# Antibody Fv design against ThiS

The target was the thiamine biosynthesis protein ThiS from Burkholderiales: MRVIVNQIAKEVSDGSTIDDVLLLIDAKPPFAVAINYEFVPKTRHAEEVLREGDEMEVISPVTGG

The starting Fv, with heavy (HC) and light (LC) chains each numbered sequentially: VH: QVQLVQSGAEVKKPGSSVKVSCKASGGTIRKLVISWVRQAPGQGLEWMGWILRKLEMENYAQKFQGRVIITADESSNTAYMELNSLKSEDTAVYYCAKHNKELSPRLIKLDISALAIWGQGTMVTVSS VL: DIVLTQTPLSLPVSLGDQASISCRSSQSVVDSNGDDLLHWYLQKPGQSPKLLIYKASNRYSGVPDRFSGSGSGTDFTLKISRVEAEDLGVYFCSQLDSYGSITFGAGTKLELK

A model of the two together, with the target as the first chain:
Amino acid sequence: MRVIVNQIAKEVSDGSTIDDVLLLIDAKPPFAVAINYEFVPKTRHAEEVLREGDEMEVISPVTGG
Amino acid sequence: QVQLVQSGAEVKKPGSSVKVSCKASGGTIRKLVISWVRQAPGQGLEWMGWILRKLEMENYAQKFQGRVIITADESSNTAYMELNSLKSEDTAVYYCAKHNKELSPRLIKLDISALAIWGQGTMVTVSS
Amino acid sequence: DIVLTQTPLSLPVSLGDQASISCRSSQSVVDSNGDDLLHWYLQKPGQSPKLLIYKASNRYSGVPDRFSGSGSGTDFTLKISRVEAEDLGVYFCSQLDSYGSITFGAGTKLELK
């Protein structure tokens, strides 16, 4: 399935969680995650299953813009 | 405009703990990035850590990891810094400071810029 | 950890002088957008630090235009075109790394001759 991570399309296995995608992109703490513009607490990352076309933001202290 | 007001001076014995408060007004502590910075007498500035309650994000300086706990209480609009196992070298003025944060859900970064607003400081003296 | 080295540690001046303070980092402080995450503060005697310059060259609100910041990468300079009595105190540089950690330089004391 296709998901959008920080505005970049990624192909991931069906049933992938937030944690699976964080591992794929080698995300470095500290970070926060939002799915479709809604904050997802860290306690949910292991169980939150992504859907086709989900927009995932990995928010970090480093600035961009 | 945000203002930060800190708790009063404290005198502590070695081995004890201190918890300094930092009350915000003109803004919501949940949405602020708050750092704690200390300054020993006649010395420079030393960053201890920051918290952003809204996103459940925090970061601690390696030197203080395991001794400092930074929290924020939304109901009192107050941030706290607790320093445990005090030693004489922990004698310092402790500041809270608000980052010049710009949060955008469409950007992939939290813009934690400089420390824009500072509290008045809290003197903590650790002596026998 | 990134080390910030300020020079000089003490800068004696007369009022009306130009003053220049250097901050050098052990590593580049440039983020992925090309922004230098290097900031300058003034701490006047008996006061909390106050922000002067952020991201190398941007004056914070209310900071007089006699203050200017310059430099990139590892070498940064704060200049005061004409020192006034209210400018006396200790100047600190700081950096924010990609993990959100902060370090400060040791400070430069701007004082009257």
């Amino acid at each position: 399935m296709r998901v959008i991570v920080n505005q970049i399309a990624k192909e991931v296995s069906d049933g992938s969680t937030i944690d699976d995608v964080l591992l794929l992109i080698d995300a470095k703490p500290p970070f926060a995650v939002a799915i479709n513009y809604e904050f997802v607490p860290k306690t949910r990352h292991a169980e939150e299953v992504l859907r086709e076309g989900d927009e995932m933001e990995v928010i970090s202290p480093v600035t961009g813009g | 405009q945000v203002q930060l007001v800190q708790s009063g001076a404290e005198v502590k014995k070695p081995g004890s703990s201190v918890k300094v408060s930092c009350k915000a007004s003109g803004g919501t502590i949940r949405k602020l990035v708050i750092s704690w910075v200390r300054q020993a007498p006649g010395q420079g500035l030393e960053w201890m850590g920051w918290i952003l309650r809204k996103l459940e994000m925090e970061n601690y300086a390696q030197k203080f990891q395991g001794r400092v706990i930074i929290t924020a209480d939304e109901s009192s609009n107050t941030a706290y810094m607790e320093l445990n196992s005090l030693k004489s070298e922990d004698t310092a003025v402790y500041y809270c400071a608000k980052h010049n944060k710009e949060l955008s859900p469409r950007l992939i970064k939290l813009d934690i810029s400089a420390l824009a607003i500072w509290g008045q400081g809290t003197m903590v003296t650790v002596s026998s | 950890d990134i080390v910030l080295t300020q020079t000089p540690l003490s800068l004696p001046v007369s009022l009306g002088d130009q003053a220049s303070i250097s901050c050098r980092s052990s590593q580049s402080v440039v983020d992925s957008n090309g922004d230098d995450l290097l900031h300058w503060y003034l701490q006047k005697p008996g006061q909390s630090p106050k922000l002067l310059i952020y991201k190398a060259s941007n004056r914070y609100s209310g900071v007089p235009d006699r203050f200017s910041g310059s430099g990139s990468g590892t070498d940064f300079t704060l200049k005061i075109s004409r020192v006034e009595a209210e400018d006396l105190g200790v100047y600190f540089c700081s950096q924010l790394d990609s993990y959100g950690s902060i370090t400060f330089g040791a400070g430069t004391k701007l004082e009257l001759k």

All structures and binding effects described here were computed, and none were measured.

Step 1. HC K109Q + LC L96I gave a predicted gain and became the best design so far. In CDR-H3, HC Q109 only grazed the target, as the lysine had. In CDR-L3, LC I96 packed against target V62, whereas the leucine had made no steady contact. This hydrophobic pairing may have helped, although the two changes were not tested separately.

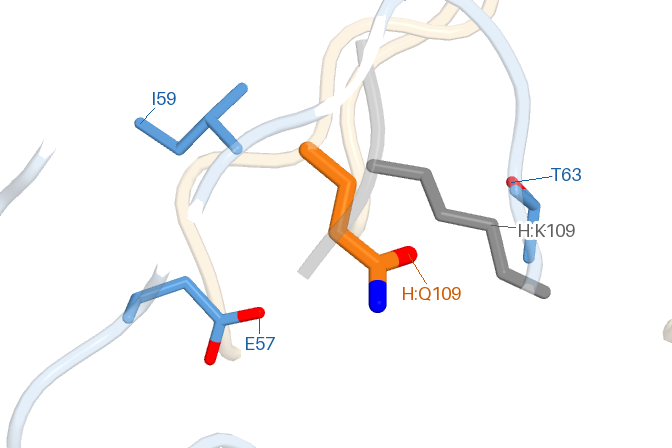
HC K109Q near target E57, I59 and T63, with the old binder overlaid on the new pose (in close-ups, old side chains are gray, new ones orange and target residues blue). In every panel, a dashed line is a polar contact in that particular model; only those that persist from model to model count as bonds in the text.

Step 2. Adding HC S113F + LC S98H brought another predicted gain, and both were carried forward. HC 113 had no steady target contact in either form. LC S98 had only brushed target P61 and V62, but the histidine hydrogen-bonded to target S60 and the backbone of V62 and G64, packed on G64, and paired its own backbone with V62. HC L110 also gained a backbone bond to target T63. A larger polar side chain plausibly suited the exposed backbone of this C-terminal tail.

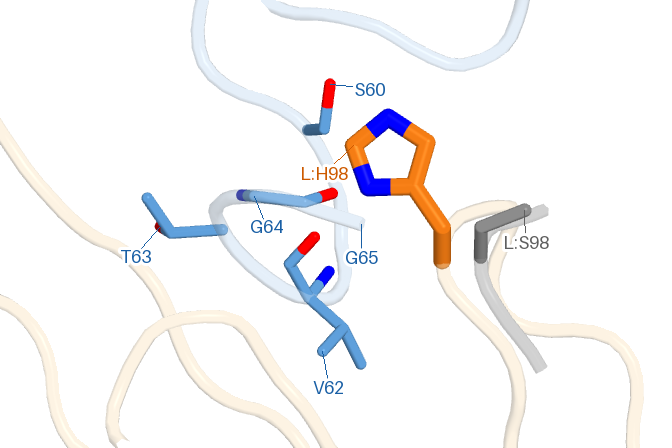
LC S98H with target S60, V62, T63, G64 and G65.

Step 3. HC L107G + LC Y99S caused a large predicted loss and was discarded. Glycine removed the leucine's packing on target A34 and F39, and serine gave up the tyrosine's packing on target K28. HC L110 also lost its bonds to target T63. Either truncation could have loosened the interface.

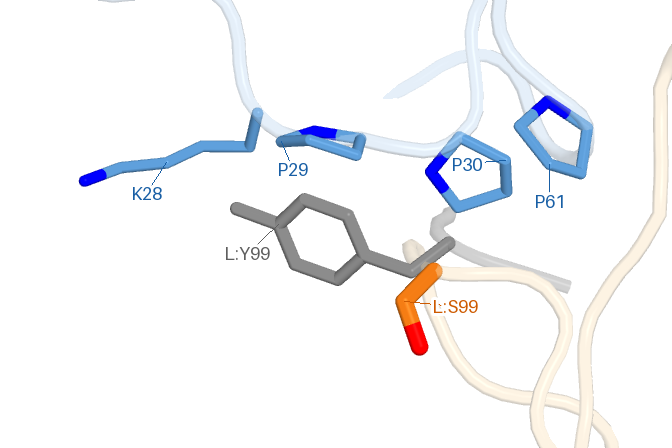
LC Y99S with target K28, P29, P30 and P61.

Step 4. A large predicted loss also followed HC R106G + HC L110F. HC 106 no longer packed on target Y37. Phenylalanine at HC 110 retained target I59 but lost P61 and the hydrogen bonds to T63, while LC H98 lost its bonds to target V62. The hold on the tail appeared to suffer, and neither change was kept.

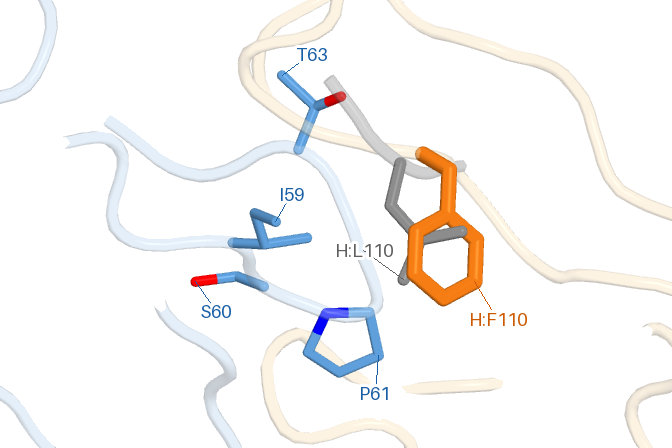
HC L110F with target I59, S60, P61 and T63.

Step 5. HC D111N + LC Y99S left predicted binding about level, so the step 2 design stood. HC N111 kept the aspartate's bond to the backbone of target T63 and added another to that residue. LC S99 again lacked the target K28 contact. Unless the asparagine compensated, this suggested that HC L107G had been the costlier change in step 3.

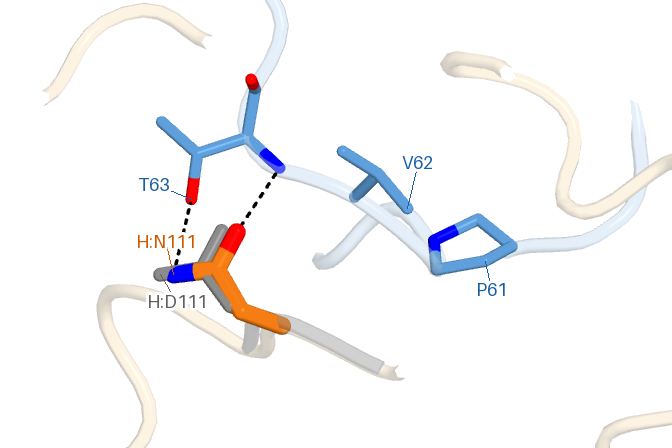
HC D111N with target P61, V62 and T63.

Step 6. HC M57I + HC I108Y was dropped after a large predicted loss. In CDR-H2, methionine had spanned target F31, A32, S60 and P61, whereas the shorter, branched isoleucine reached only the first two. HC Y108 packed on target N6 and Q7 instead of E57. Bonds from HC E56 to target K42 and from HC L110 to target T63 were also lost, suggesting that both loops fitted less well.

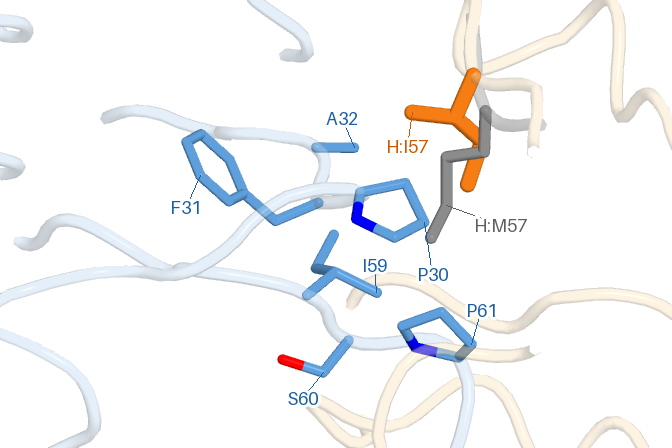
HC M57I with target P30, F31, A32, I59, S60 and P61.

Step 7. HC R106S + LC Y99F produced a predicted loss and was not kept. Both new residues preserved the old packing, on target Y37 and K28 respectively, so their own contacts did not explain the result. Elsewhere, some contacts formed, but HC L110 lost its packing on target P61 and its backbone pairing with T63.

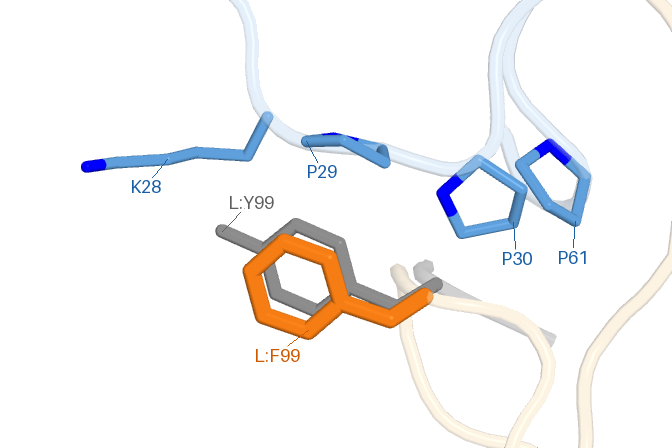
LC Y99F with target K28, P29, P30 and P61.

Step 8. With HC L110I + LC L37D, the predicted loss was large, and both were rejected. HC I110 still packed on target I59 but not P61, and its backbone paired with target S60 and V62 instead of T63. In CDR-L1, aspartate gave up the leucine's packing on target V62. A shift in the tail's pairing, or a charge in place of a hydrophobic contact, could have been responsible.

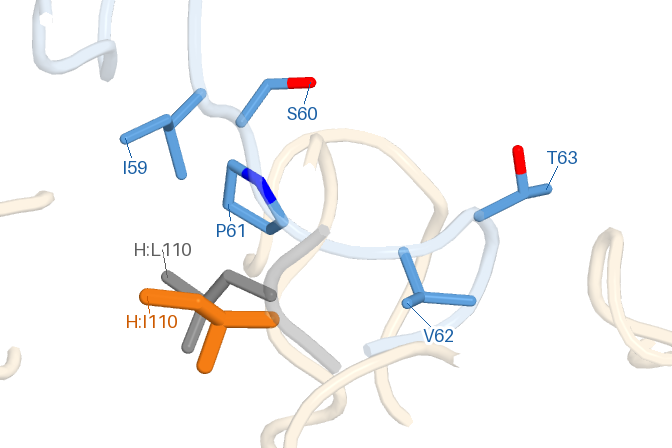
HC L110I with target I59, S60, P61, V62 and T63.

Step 9. LC D31E + LC S32L made no appreciable predicted difference and was not adopted. The aspartate had only skimmed the tail, whereas LC E31 formed a backbone pairing with target G65. LC L32 lost the serine's bond to the target T63 backbone and its packing on G64. These effects may have offset each other.

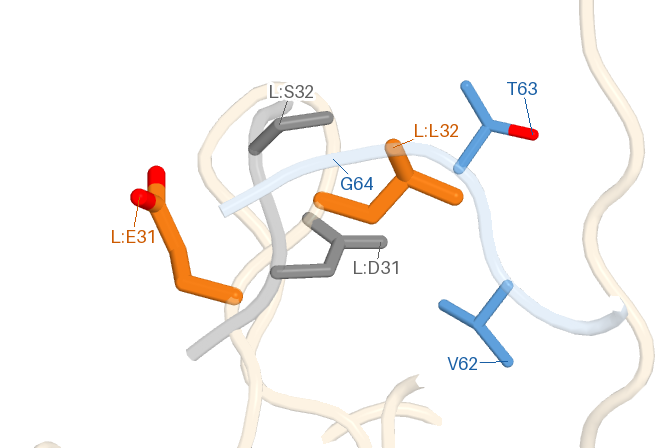
LC S32L and LC D31E near target V62, T63 and G64, with the old binder overlaid on the new pose.

Step 10. HC L55S + HC L110V led to a large predicted loss, leaving the best design so far unchanged. Serine gave up the leucine's packing on target F39. Valine made only glancing contact with target I59 through V62 and lost the bonds to T63. Both side chains were probably too small for these nonpolar surfaces.

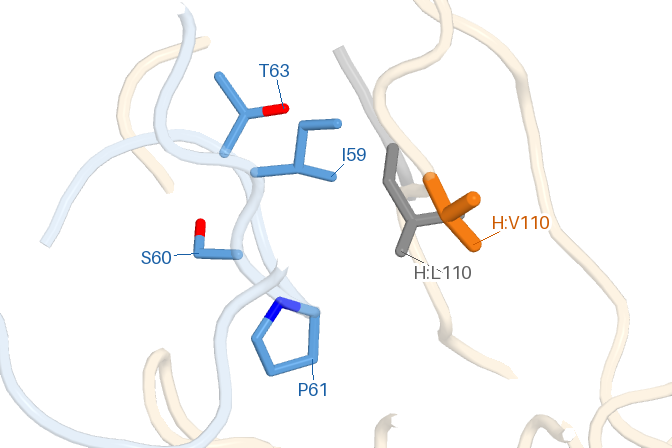
HC L110V with target I59, S60, P61 and T63.

Step 11. HC L52F + HC D111E yielded a predicted gain and became the best design so far. HC 52, in CDR-H2, had no steady target contact before or after. HC E111 lost the aspartate's bond to target T63 and only grazed P61 and V62. The direct contacts therefore did not explain the gain. An indirect effect was possible, since HC W50 now packed on target P30 and LC D31 on target V62, although both contacts had also appeared in losing designs.

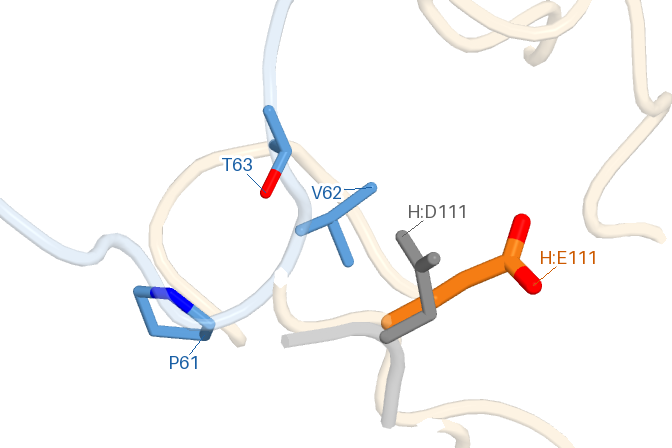
HC D111E with target P61, V62 and T63.

Step 12. HC R106K + HC L110F incurred a large predicted loss and was set aside. Lysine still packed on target Y37, and this time phenylalanine kept all the leucine's contacts and added target S60. However, HC Q109 lost its packing on target T63, and LC D31 and LC I96 lost theirs on target V62. The bulkier ring may have disturbed the tail, but the lysine could not be excluded as a cause.

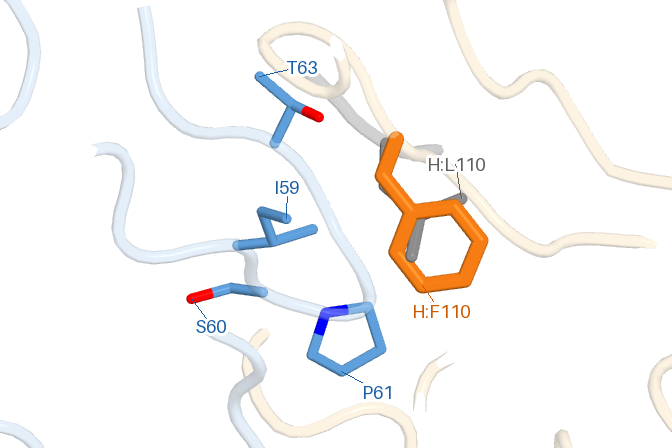
HC L110F with target I59, S60, P61 and T63.

Step 13. LC S32T + LC G100F resulted in a large predicted loss and was discarded. LC S32 had bonded to target T63 and packed on T63 and G64, while LC G100 had lain just against target P61. The new complex could not be modelled reliably, so its contacts were unknown. Because LC 32 had accepted leucine in step 9, crowding by the phenylalanine was the likelier explanation.

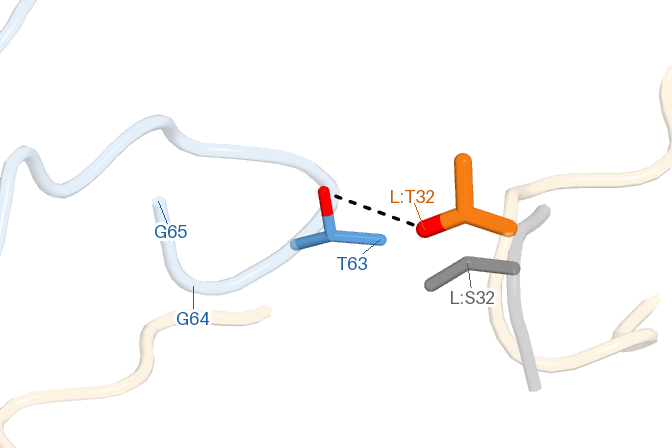
LC S32T with target T63, G64 and G65.

Step 14. For HC E56T + HC I112V, the outcome was a large predicted loss, and neither was retained. Threonine lost the glutamate's packing on target F39 and P41 and its bond to the K42 backbone. Valine kept the backbone pairing with target P61 but no longer packed on it. Both shorter side chains seemed to lack the necessary reach.

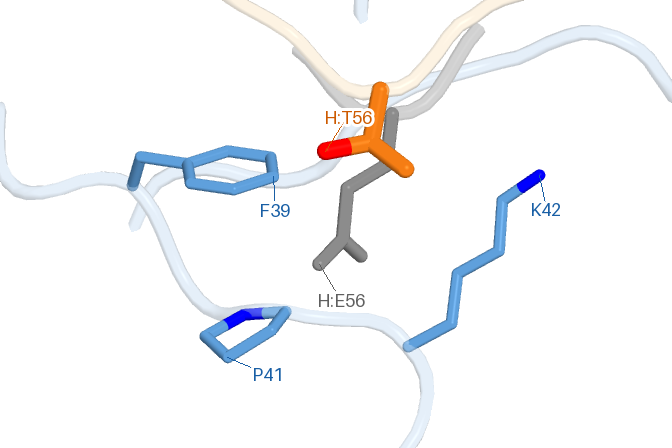
HC E56T with target F39, P41 and K42.

Step 15. LC S32A + LC Y99R was predicted to be roughly neutral and was not adopted. Alanine still packed on target T63 and G64 and bonded to T63 through its backbone, so the serine hydroxyl seemed dispensable. Arginine packed on target K28 as the tyrosine had, despite the like charges.

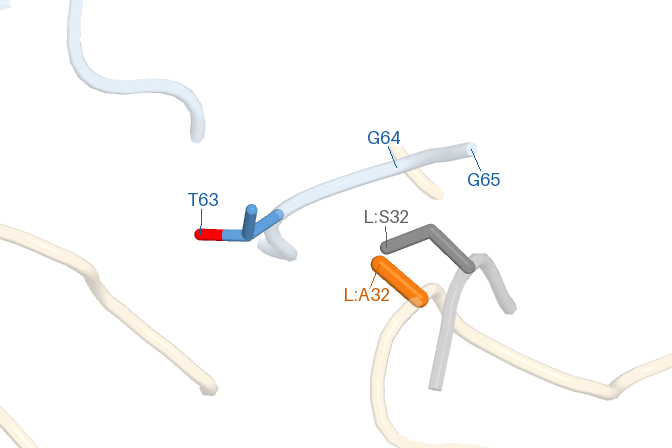
LC S32A with target T63, G64 and G65.

The best design overall came from step 11 and carried HC L52F + HC K109Q + HC D111E + HC S113F + LC L96I + LC S98H. It showed a large predicted gain over the start, with a confidently modelled interface.

Its sequence was: VH: QVQLVQSGAEVKKPGSSVKVSCKASGGTIRKLVISWVRQAPGQGLEWMGWIFRKLEMENYAQKFQGRVIITADESSNTAYMELNSLKSEDTAVYYCAKHNKELSPRLIQLEIFALAIWGQGTMVTVSS VL: DIVLTQTPLSLPVSLGDQASISCRSSQSVVDSNGDDLLHWYLQKPGQSPKLLIYKASNRYSGVPDRFSGSGSGTDFTLKISRVEAEDLGVYFCSQIDHYGSITFGAGTKLELK

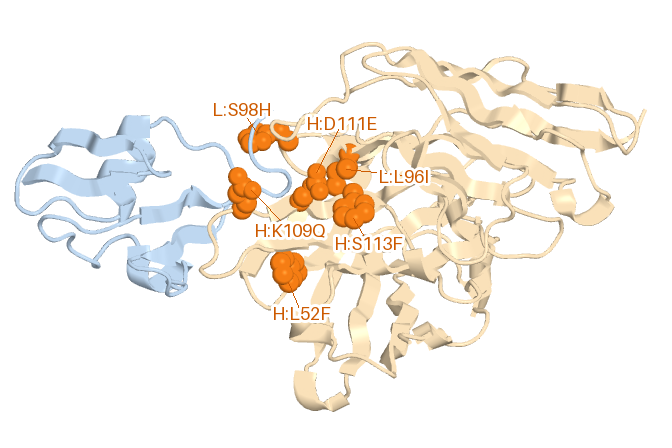
The final complex, with the target in pale blue, the binder in pale orange and side chains that differ from the start as orange spheres.

The predictions favored a binder that held the target's tail, S60 to G64, through both backbone hydrogen bonds and close packing. Leucine at HC 110 and isoleucine at HC 112 supplied both, histidine at LC 98 added polar contacts, and aliphatic residues at LC 37 and LC 96 covered target V62. On the adjoining surface of target P30 to P41, they favored hydrophobic side chains at HC W50, L55, M57 and L107, and long ones at HC E56 and R106. LC 32, LC 99 and HC 111 appeared more tolerant.

The changes to avoid were shortening those contact residues, replacing HC L110 or HC R106, placing a charge at LC 37, and adding bulk at LC G100. Because every step combined two changes, these preferences for individual positions remained inferences.